Interviewer: The target is a response regulator receiver from Sphingobacteriaceae, possibly one domain of a larger protein.

Its sequence is: MSSYKYKNVLLVDDNHIDNAINEKVISSTFFAEKVYIQQSCEDAIKFLKQLSANPEQLPQVIFVDIKMPVKTGFDFLVEFQQLPFYHKNEVKIVMLSSSLDPTDHKKIDEFNNVSDFYGKPLTADTLKGI

The starting minibinder, of 72 residues, is: HMSPRERAIFEQRKAYVATMHEMMREAAERLRAVRPVRREFIRVAREFLRTADPRLFRRLQRLFEEYLRIVQ

Modelled complex:
């Protein structure tokens, strides 16, 4: 396997176990050449603002955990929509949940910019659909 | 007999266990310190897969954290 489906992806999740596992699955399936990890909504938004100077490094897929301290994955969606420099139509935002709670499904439907919703952890089968 | 929600949680946890074990197996080829952690992980994982006991899954998570401390 010598080619990657995506060049850059971002994991937004405060849980270091989940980040280690999801990064491993992403790399072992050649899903992305580069995996960025940010452990909070605030850090993720700051990171994306800093990357705007280098558009070729911007993530093509963003995996966002719903439950994070201080600001949730839903807070990330709101703040991401307000970034003026990013081609939002070309970014796939994938929400991740440990619970698959039906209320999370309903709340996700209130956002236009979410491509998919899956349970953690990522698997090879999950990534095939992205 | 598990509910559909309990079954879904168990399937998520099985996926965690499989990837955790593969990471430890690969690392144990290079790092002898991982080998006893991996052996205990396998022992606990067998019981978890048989019982679905959430306390055993928490033990597996702690063993994986120990592995991460070794390889970082």
């Amino acid at each position: 396997m010598s080619s990657y489906k995506y060049k850059n992806v971002l994991l937004v999740d405060d849980n270091h176990i989940d980040n280690a596992i999801n990064e491993k699955v992403i790399s072992s399936t050649f899903f992305a050449e580069k995996v960025y990890i940010q452990q909070s909504c605030e850090d993720a938004i700051k990171f994306l603002k800093q990357l705007s100077a280098n558009p070729e490094q911007l993530p093509q897929v963003i995996f966002v955990d719903i439950k994070m301290p201080v600001k949730t994955g839903f807070d990330f969606l709101v703040e991401f929509q307000q970034l003026p420099f990013y081609h939002k139509n070309e970014v796939k935002i994938v929400m991740l949940s440990s619970s698959l709670d039906p209320t999370d499904h309903k709340k996700i439907d209130e956002f236009n910019n979410v491509s998919d919703f899956y349970g953690k952890p990522l698997t090879a089968d999950t990534l095939k659909g992205i | 007999h598990m509910s559909p929600r309990e079954r879904a949680i168990f399937e998520q946890r099985k996926a965690y266990v499989a990837t955790m074990h593969e990471m430890m197996r690969e690392a144990a080829e290079r790092l002898r310190a991982v080998r006893p952690v991996r052996r205990e992980f396998i022992r606990v994982a067998r019981e978890f897969l048989r019982t679905a006991d959430p306390r055993l899954f928490r033990r597996l998570q702690r063993l994986f954290e120990e592995y991460l401390r070794i390889v970082q």

Where do they meet?

Designer: The binder's first and third helices cover a helical stretch of the target, including I17, D18, I21 and K24, and loops around its S97 and P121. All structures and outcomes here are computed predictions, not measurements. Each mutant of the binder is built on, and compared with, the best design so far, called the reference.

Interviewer: What happens with R5->L and Q12->A?

Designer: The mutant is far less likely to bind, by the model, and has no reliable placement. In helix 1, R5 only grazes the target, while Q12 hydrogen-bonds to the backbone of target S97 and K120. Alanine's side chain cannot do that, which may explain the drop.

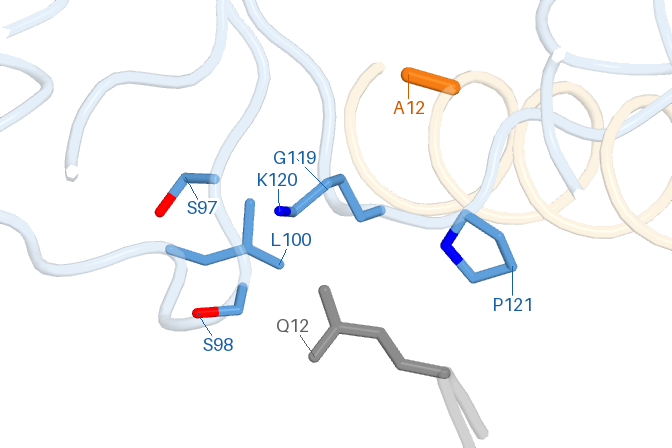
Q12->A overlaid on the earlier pose near target S97 and K120, with the old side chain gray, the new one orange and target residues blue. Throughout, dashed lines are the polar contacts of just the one model drawn; the description keeps to bonds found in a majority of the models.

Interviewer: And A15->L, T19->V and E65->S?

Designer: The model finds this one more likely to bind, so it becomes the reference. In helix 1, positions 15 and 19 still meet target P121 and I21 respectively, now with greasier side chains that plausibly suit those nonpolar partners. In helix 3, E65 rests against target H16 and I17, whereas serine only brushes I17. No substitution can be credited alone.

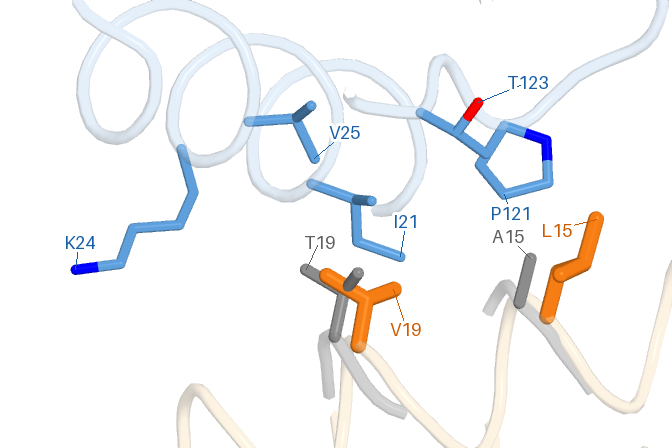
T19->V and A15->L beside target I21, V25 and P121.

Interviewer: What about A8->W, M23->V and Q61->Y?

Designer: Predicted binding is much less likely. Tryptophan spreads over target S98 to L100, which alanine hardly reaches, and tyrosine adds hydrogen bonds to target N15 and D18. But position 23 loses target I21, and binder Q12 loses its backbone bonds to target S98 and K120, perhaps crowded out by the tryptophan.

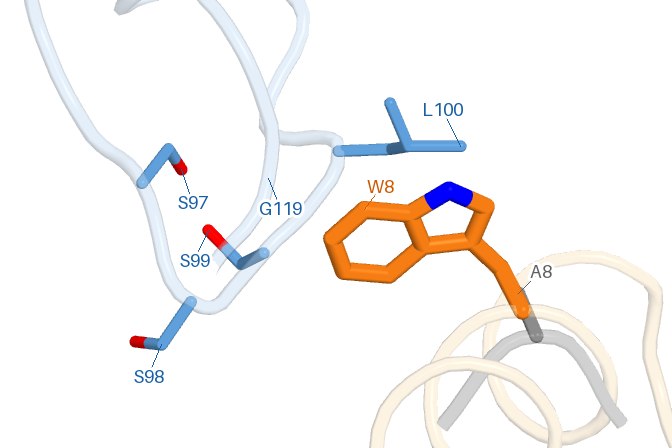
A8->W beside target S98, S99, L100 and G119.

Interviewer: How do V19->K, Q61->L and F64->I fare?

Designer: They make binding far less likely, and the model settles on no pose. Binder V19 and F64 both touch target I21, so a charge at one and a smaller side chain at the other may spoil that hydrophobic patch.

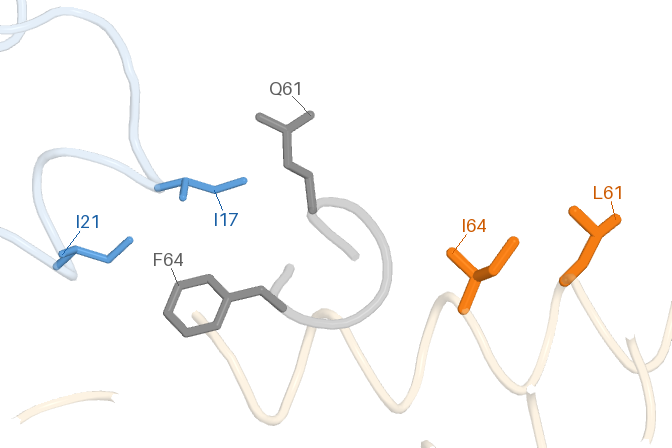
F64->I and Q61->L on the earlier pose, near target I17 and I21.

Interviewer: And F64->D, L68->P and Q72->V?

Designer: The computed chance of binding falls sharply, leaving the pose uncertain. In the reference, F64 and L68 cover target I17, A20 and I21, and Q72 hydrogen-bonds to target H16. Aspartate probably suits that oily surface poorly, and proline may distort helix 3.

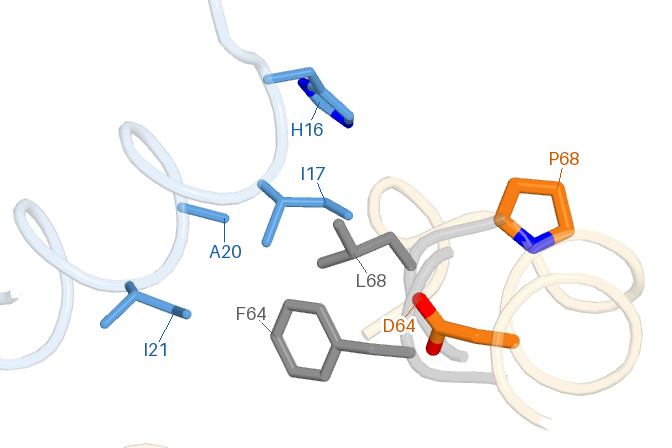
F64->D and L68->P on the earlier pose, near target I17, A20 and I21.

Interviewer: What do E26->R and Q61->V do?

Designer: The model rates binding much less likely and cannot place the binder reliably. E26, in helix 1, forms a salt bridge with target K24, which arginine would presumably repel. Binder Q61 only skims target I17, though its replacement may contribute.

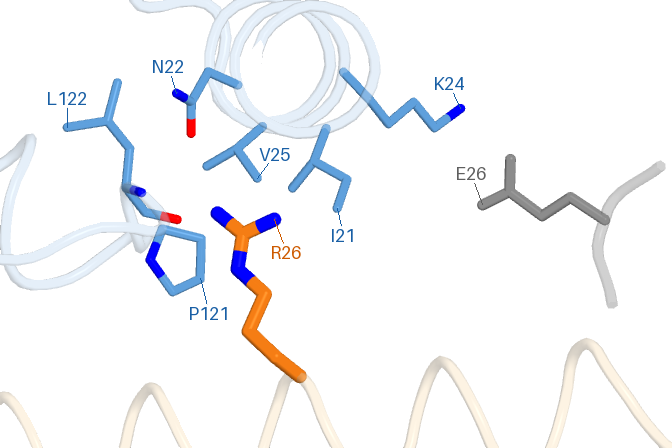
E26->R on the earlier pose, near target K24 and V25.

Interviewer: What about L15->I, E26->I and Q61->R?

Designer: This mutant is far less likely to bind, by the model, with no dependable pose. Isoleucine cannot keep the salt bridge to target K24, and at position 15 its branching may fit target P121 less well than leucine's.

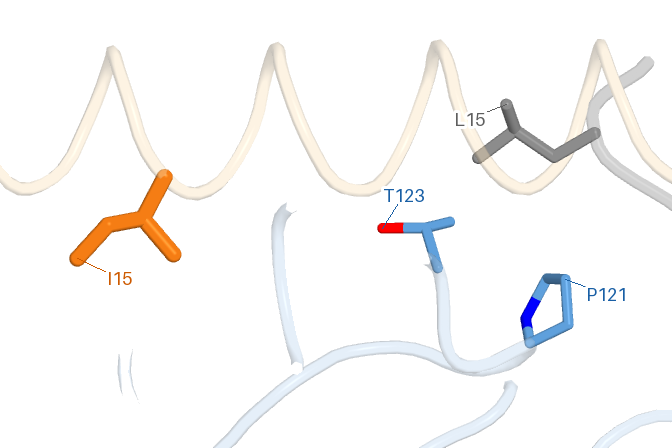
L15->I on the earlier pose, near target P121 and T123.

Interviewer: And R5->Y, M23->L and Q72->A?

Designer: Binding is predicted to be much less likely. Tyrosine gains contact with target L100, and leucine keeps methionine's contacts with target I21 and K24. Hydrogen bonds disappear between binder position 72 and target H16, and between binder Q12 and target S98, but the contacts don't clearly explain so large a drop.

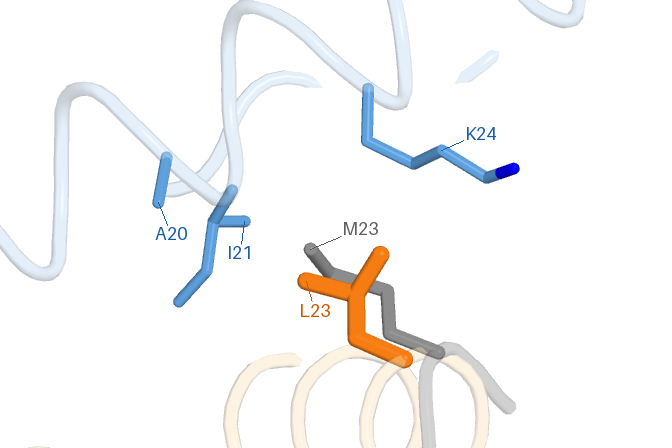
M23->L beside target A20, I21 and K24.

Interviewer: How about M23->A, E26->Y and L68->F?

Designer: The modelled likelihood of binding drops steeply, and no clear arrangement emerges. Binder M23 and E26 both engage target K24, so it probably loses nonpolar cover and its charge partner together. Phenylalanine may also be too bulky where leucine meets target A20.

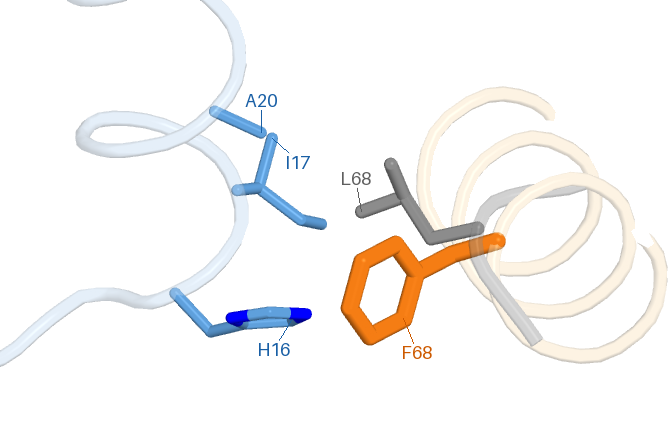
L68->F on the earlier pose, near target H16, I17 and A20.

Interviewer: What happens with Q12->R and Q61->E?

Designer: This mutant is more likely to bind, by the model, and becomes the reference. Arginine, a hydrogen-bond donor like glutamine, keeps the backbone bonds to target S98 and K120. Glutamate lies against target I17, which Q61 only grazes, and binder V19 gains target V25. Either substitution could be responsible.

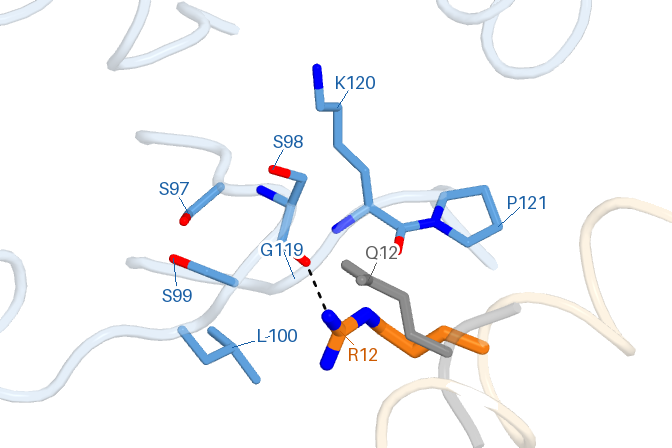
Q12->R beside target S98, G119 and K120.

Interviewer: And R12->K, L68->Q and Q72->M?

Designer: Binding becomes far less likely in the prediction. Lysine keeps the charge but loses the bonds to the target backbone, suggesting that charge alone is insufficient. Position 68 trades contact with target A20 for a backbone bond to target H16, while position 72 lets go of that histidine. Binder L15 also loses target P121.

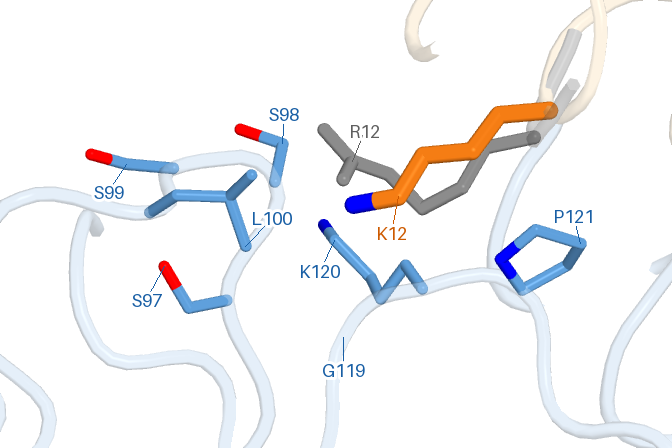
R12->K beside target S98, K120 and P121.

Interviewer: What about M20->T, E26->D and F64->V?

Designer: By the model, binding is much less likely and the pose unresolved. All three side chains shorten, so threonine and valine may leave target I21 exposed, and aspartate may not reach target K24.

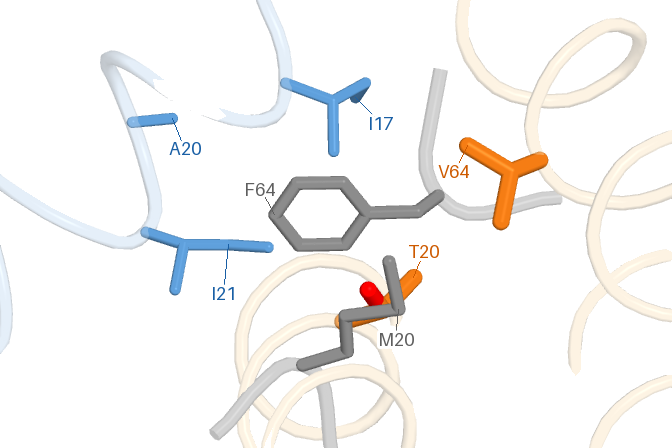
F64->V and M20->T beside target I17, A20 and I21.

Interviewer: How do E26->W and E61->Y fare?

Designer: They leave the binder far less likely to bind, with no trustworthy placement in the model. Aromatic rings replace the glutamates that meet target K24 and I17, and losing the salt bridge is one plausible cause.

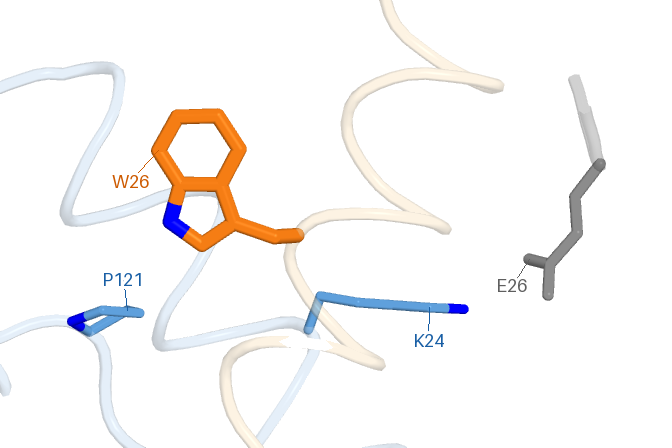
E26->W on the earlier pose, near target K24 and P121.

Interviewer: And S3->T with M24->F?

Designer: Predicted binding is more likely, making this the reference. Neither binder position, 3 in a loop or 24 in helix 1, steadily touches the target before or after, and binder Q72 loses its bond to target H16. The contacts don't explain the gain.

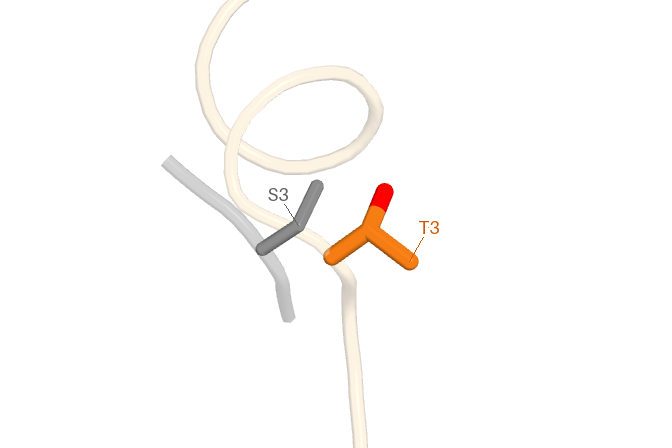
S3->T, with no target residue close enough to draw.

Interviewer: What do E26->N and F64->E do?

Designer: The model judges binding far less likely and finds no convincing pose. Asparagine removes the charge facing target K24, while glutamate puts one where the ring covers target I17, A20 and I21. Both look chemically mismatched.

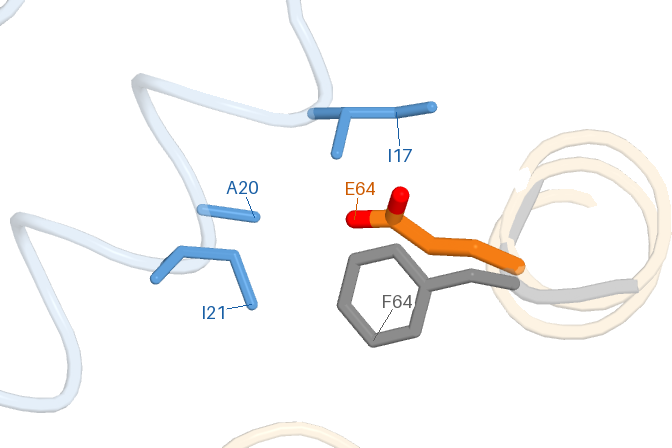
F64->E on the earlier pose, near target I17, A20 and I21.

Interviewer: What about Y16->H and M20->I?

Designer: The pair is much less likely to bind, by the model. In helix 1, histidine keeps tyrosine's hydrogen bond to target D18 and its contacts with target I21, K120 and P121, but no longer nestles against D18. Isoleucine meets target I21 more fully than methionine, and binder R12 shifts from target S98 to G119 and K120. These modest changes don't readily explain the drop.

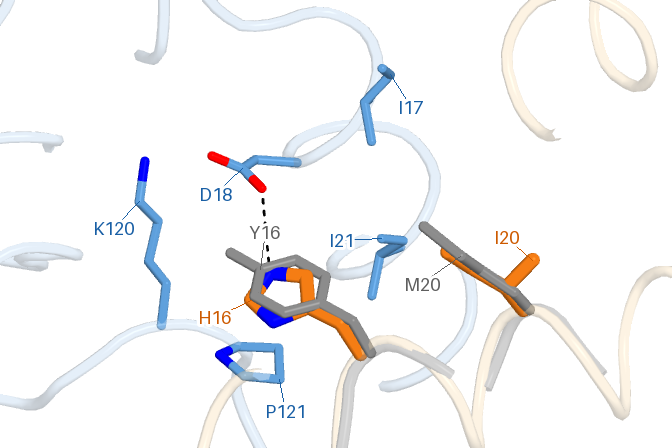
Y16->H and M20->I beside target D18, I21 and P121.

Interviewer: And R12->Y with M23->S?

Designer: Computed binding is far less likely, with the placement in doubt. Tyrosine probably cannot reproduce arginine's bond to the backbone of target S98, and serine may be too short to lie along target K24 as methionine does.

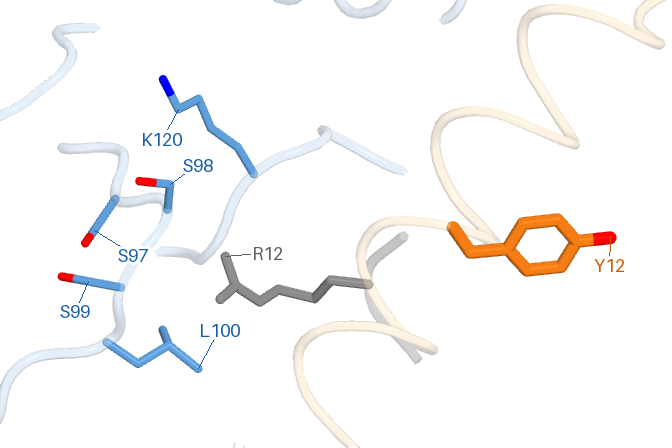
R12->Y on the earlier pose, near target S98 and K120.

Interviewer: How about L15->A and F64->W?

Designer: The model makes this mutant much less likely to bind and gives it no firm pose. Alanine offers target P121 less surface than leucine, and tryptophan may overfill phenylalanine's place among target I17, A20 and I21.

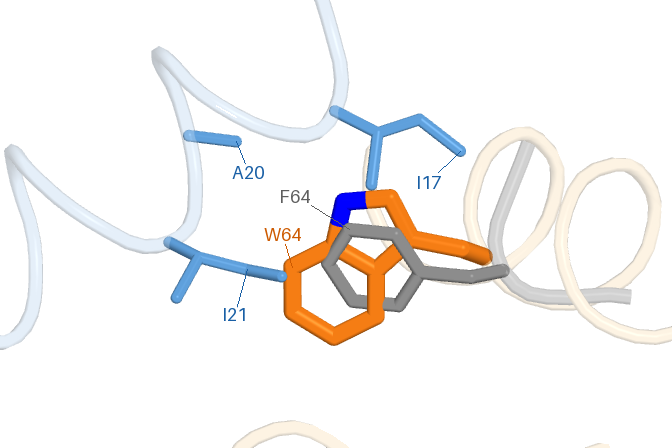
F64->W beside target I17, A20 and I21.

Interviewer: Which design comes out best overall?

Designer: The one carrying S3->T, Q12->R, A15->L, T19->V, M24->F, Q61->E and E65->S. By the model, it is far more likely to bind than the starting design, and its interface is confidently predicted.

Its sequence is: HMTPRERAIFERRKLYVAVMHEMFREAAERLRAVRPVRREFIRVAREFLRTADPRLFRRLERLFSEYLRIVQ

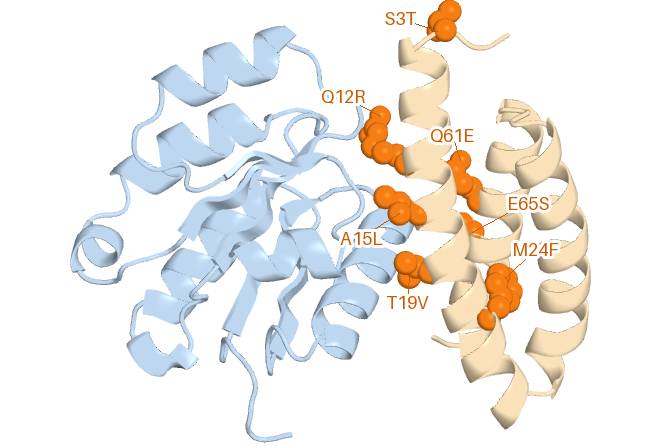
The final complex, with the target pale blue, the binder pale orange and side chains that differ from the start as orange spheres.

Interviewer: What does this target want from a binder?

Designer: The substitutions all come in groups, so each preference is an inference. The predictions favor nonpolar cover for the target's helical surface: binder F64 over target I17, A20 and I21, binder L68 on target A20, and binder V19 on target I21, K24 and V25. Nearby, binder L15 meets target P121, and binder Y16 spans helix and loop while hydrogen-bonding to target D18.

Around that core, they favor a long donor at binder position 12, arginine or glutamine, for the target's backbone near S98. Target K24 appears best served by glutamate at binder position 26, with M23 alongside. Binder E61 and S65 complete the edge at target I17 and H16 respectively.

The predictions disfavor mutants that put charge into the core, resize binder F64, replace binder E26 or put proline into helix 3. Extra contacts from bulky rings do not appear to compensate when the hydrogen bonds to the target's loops are lost.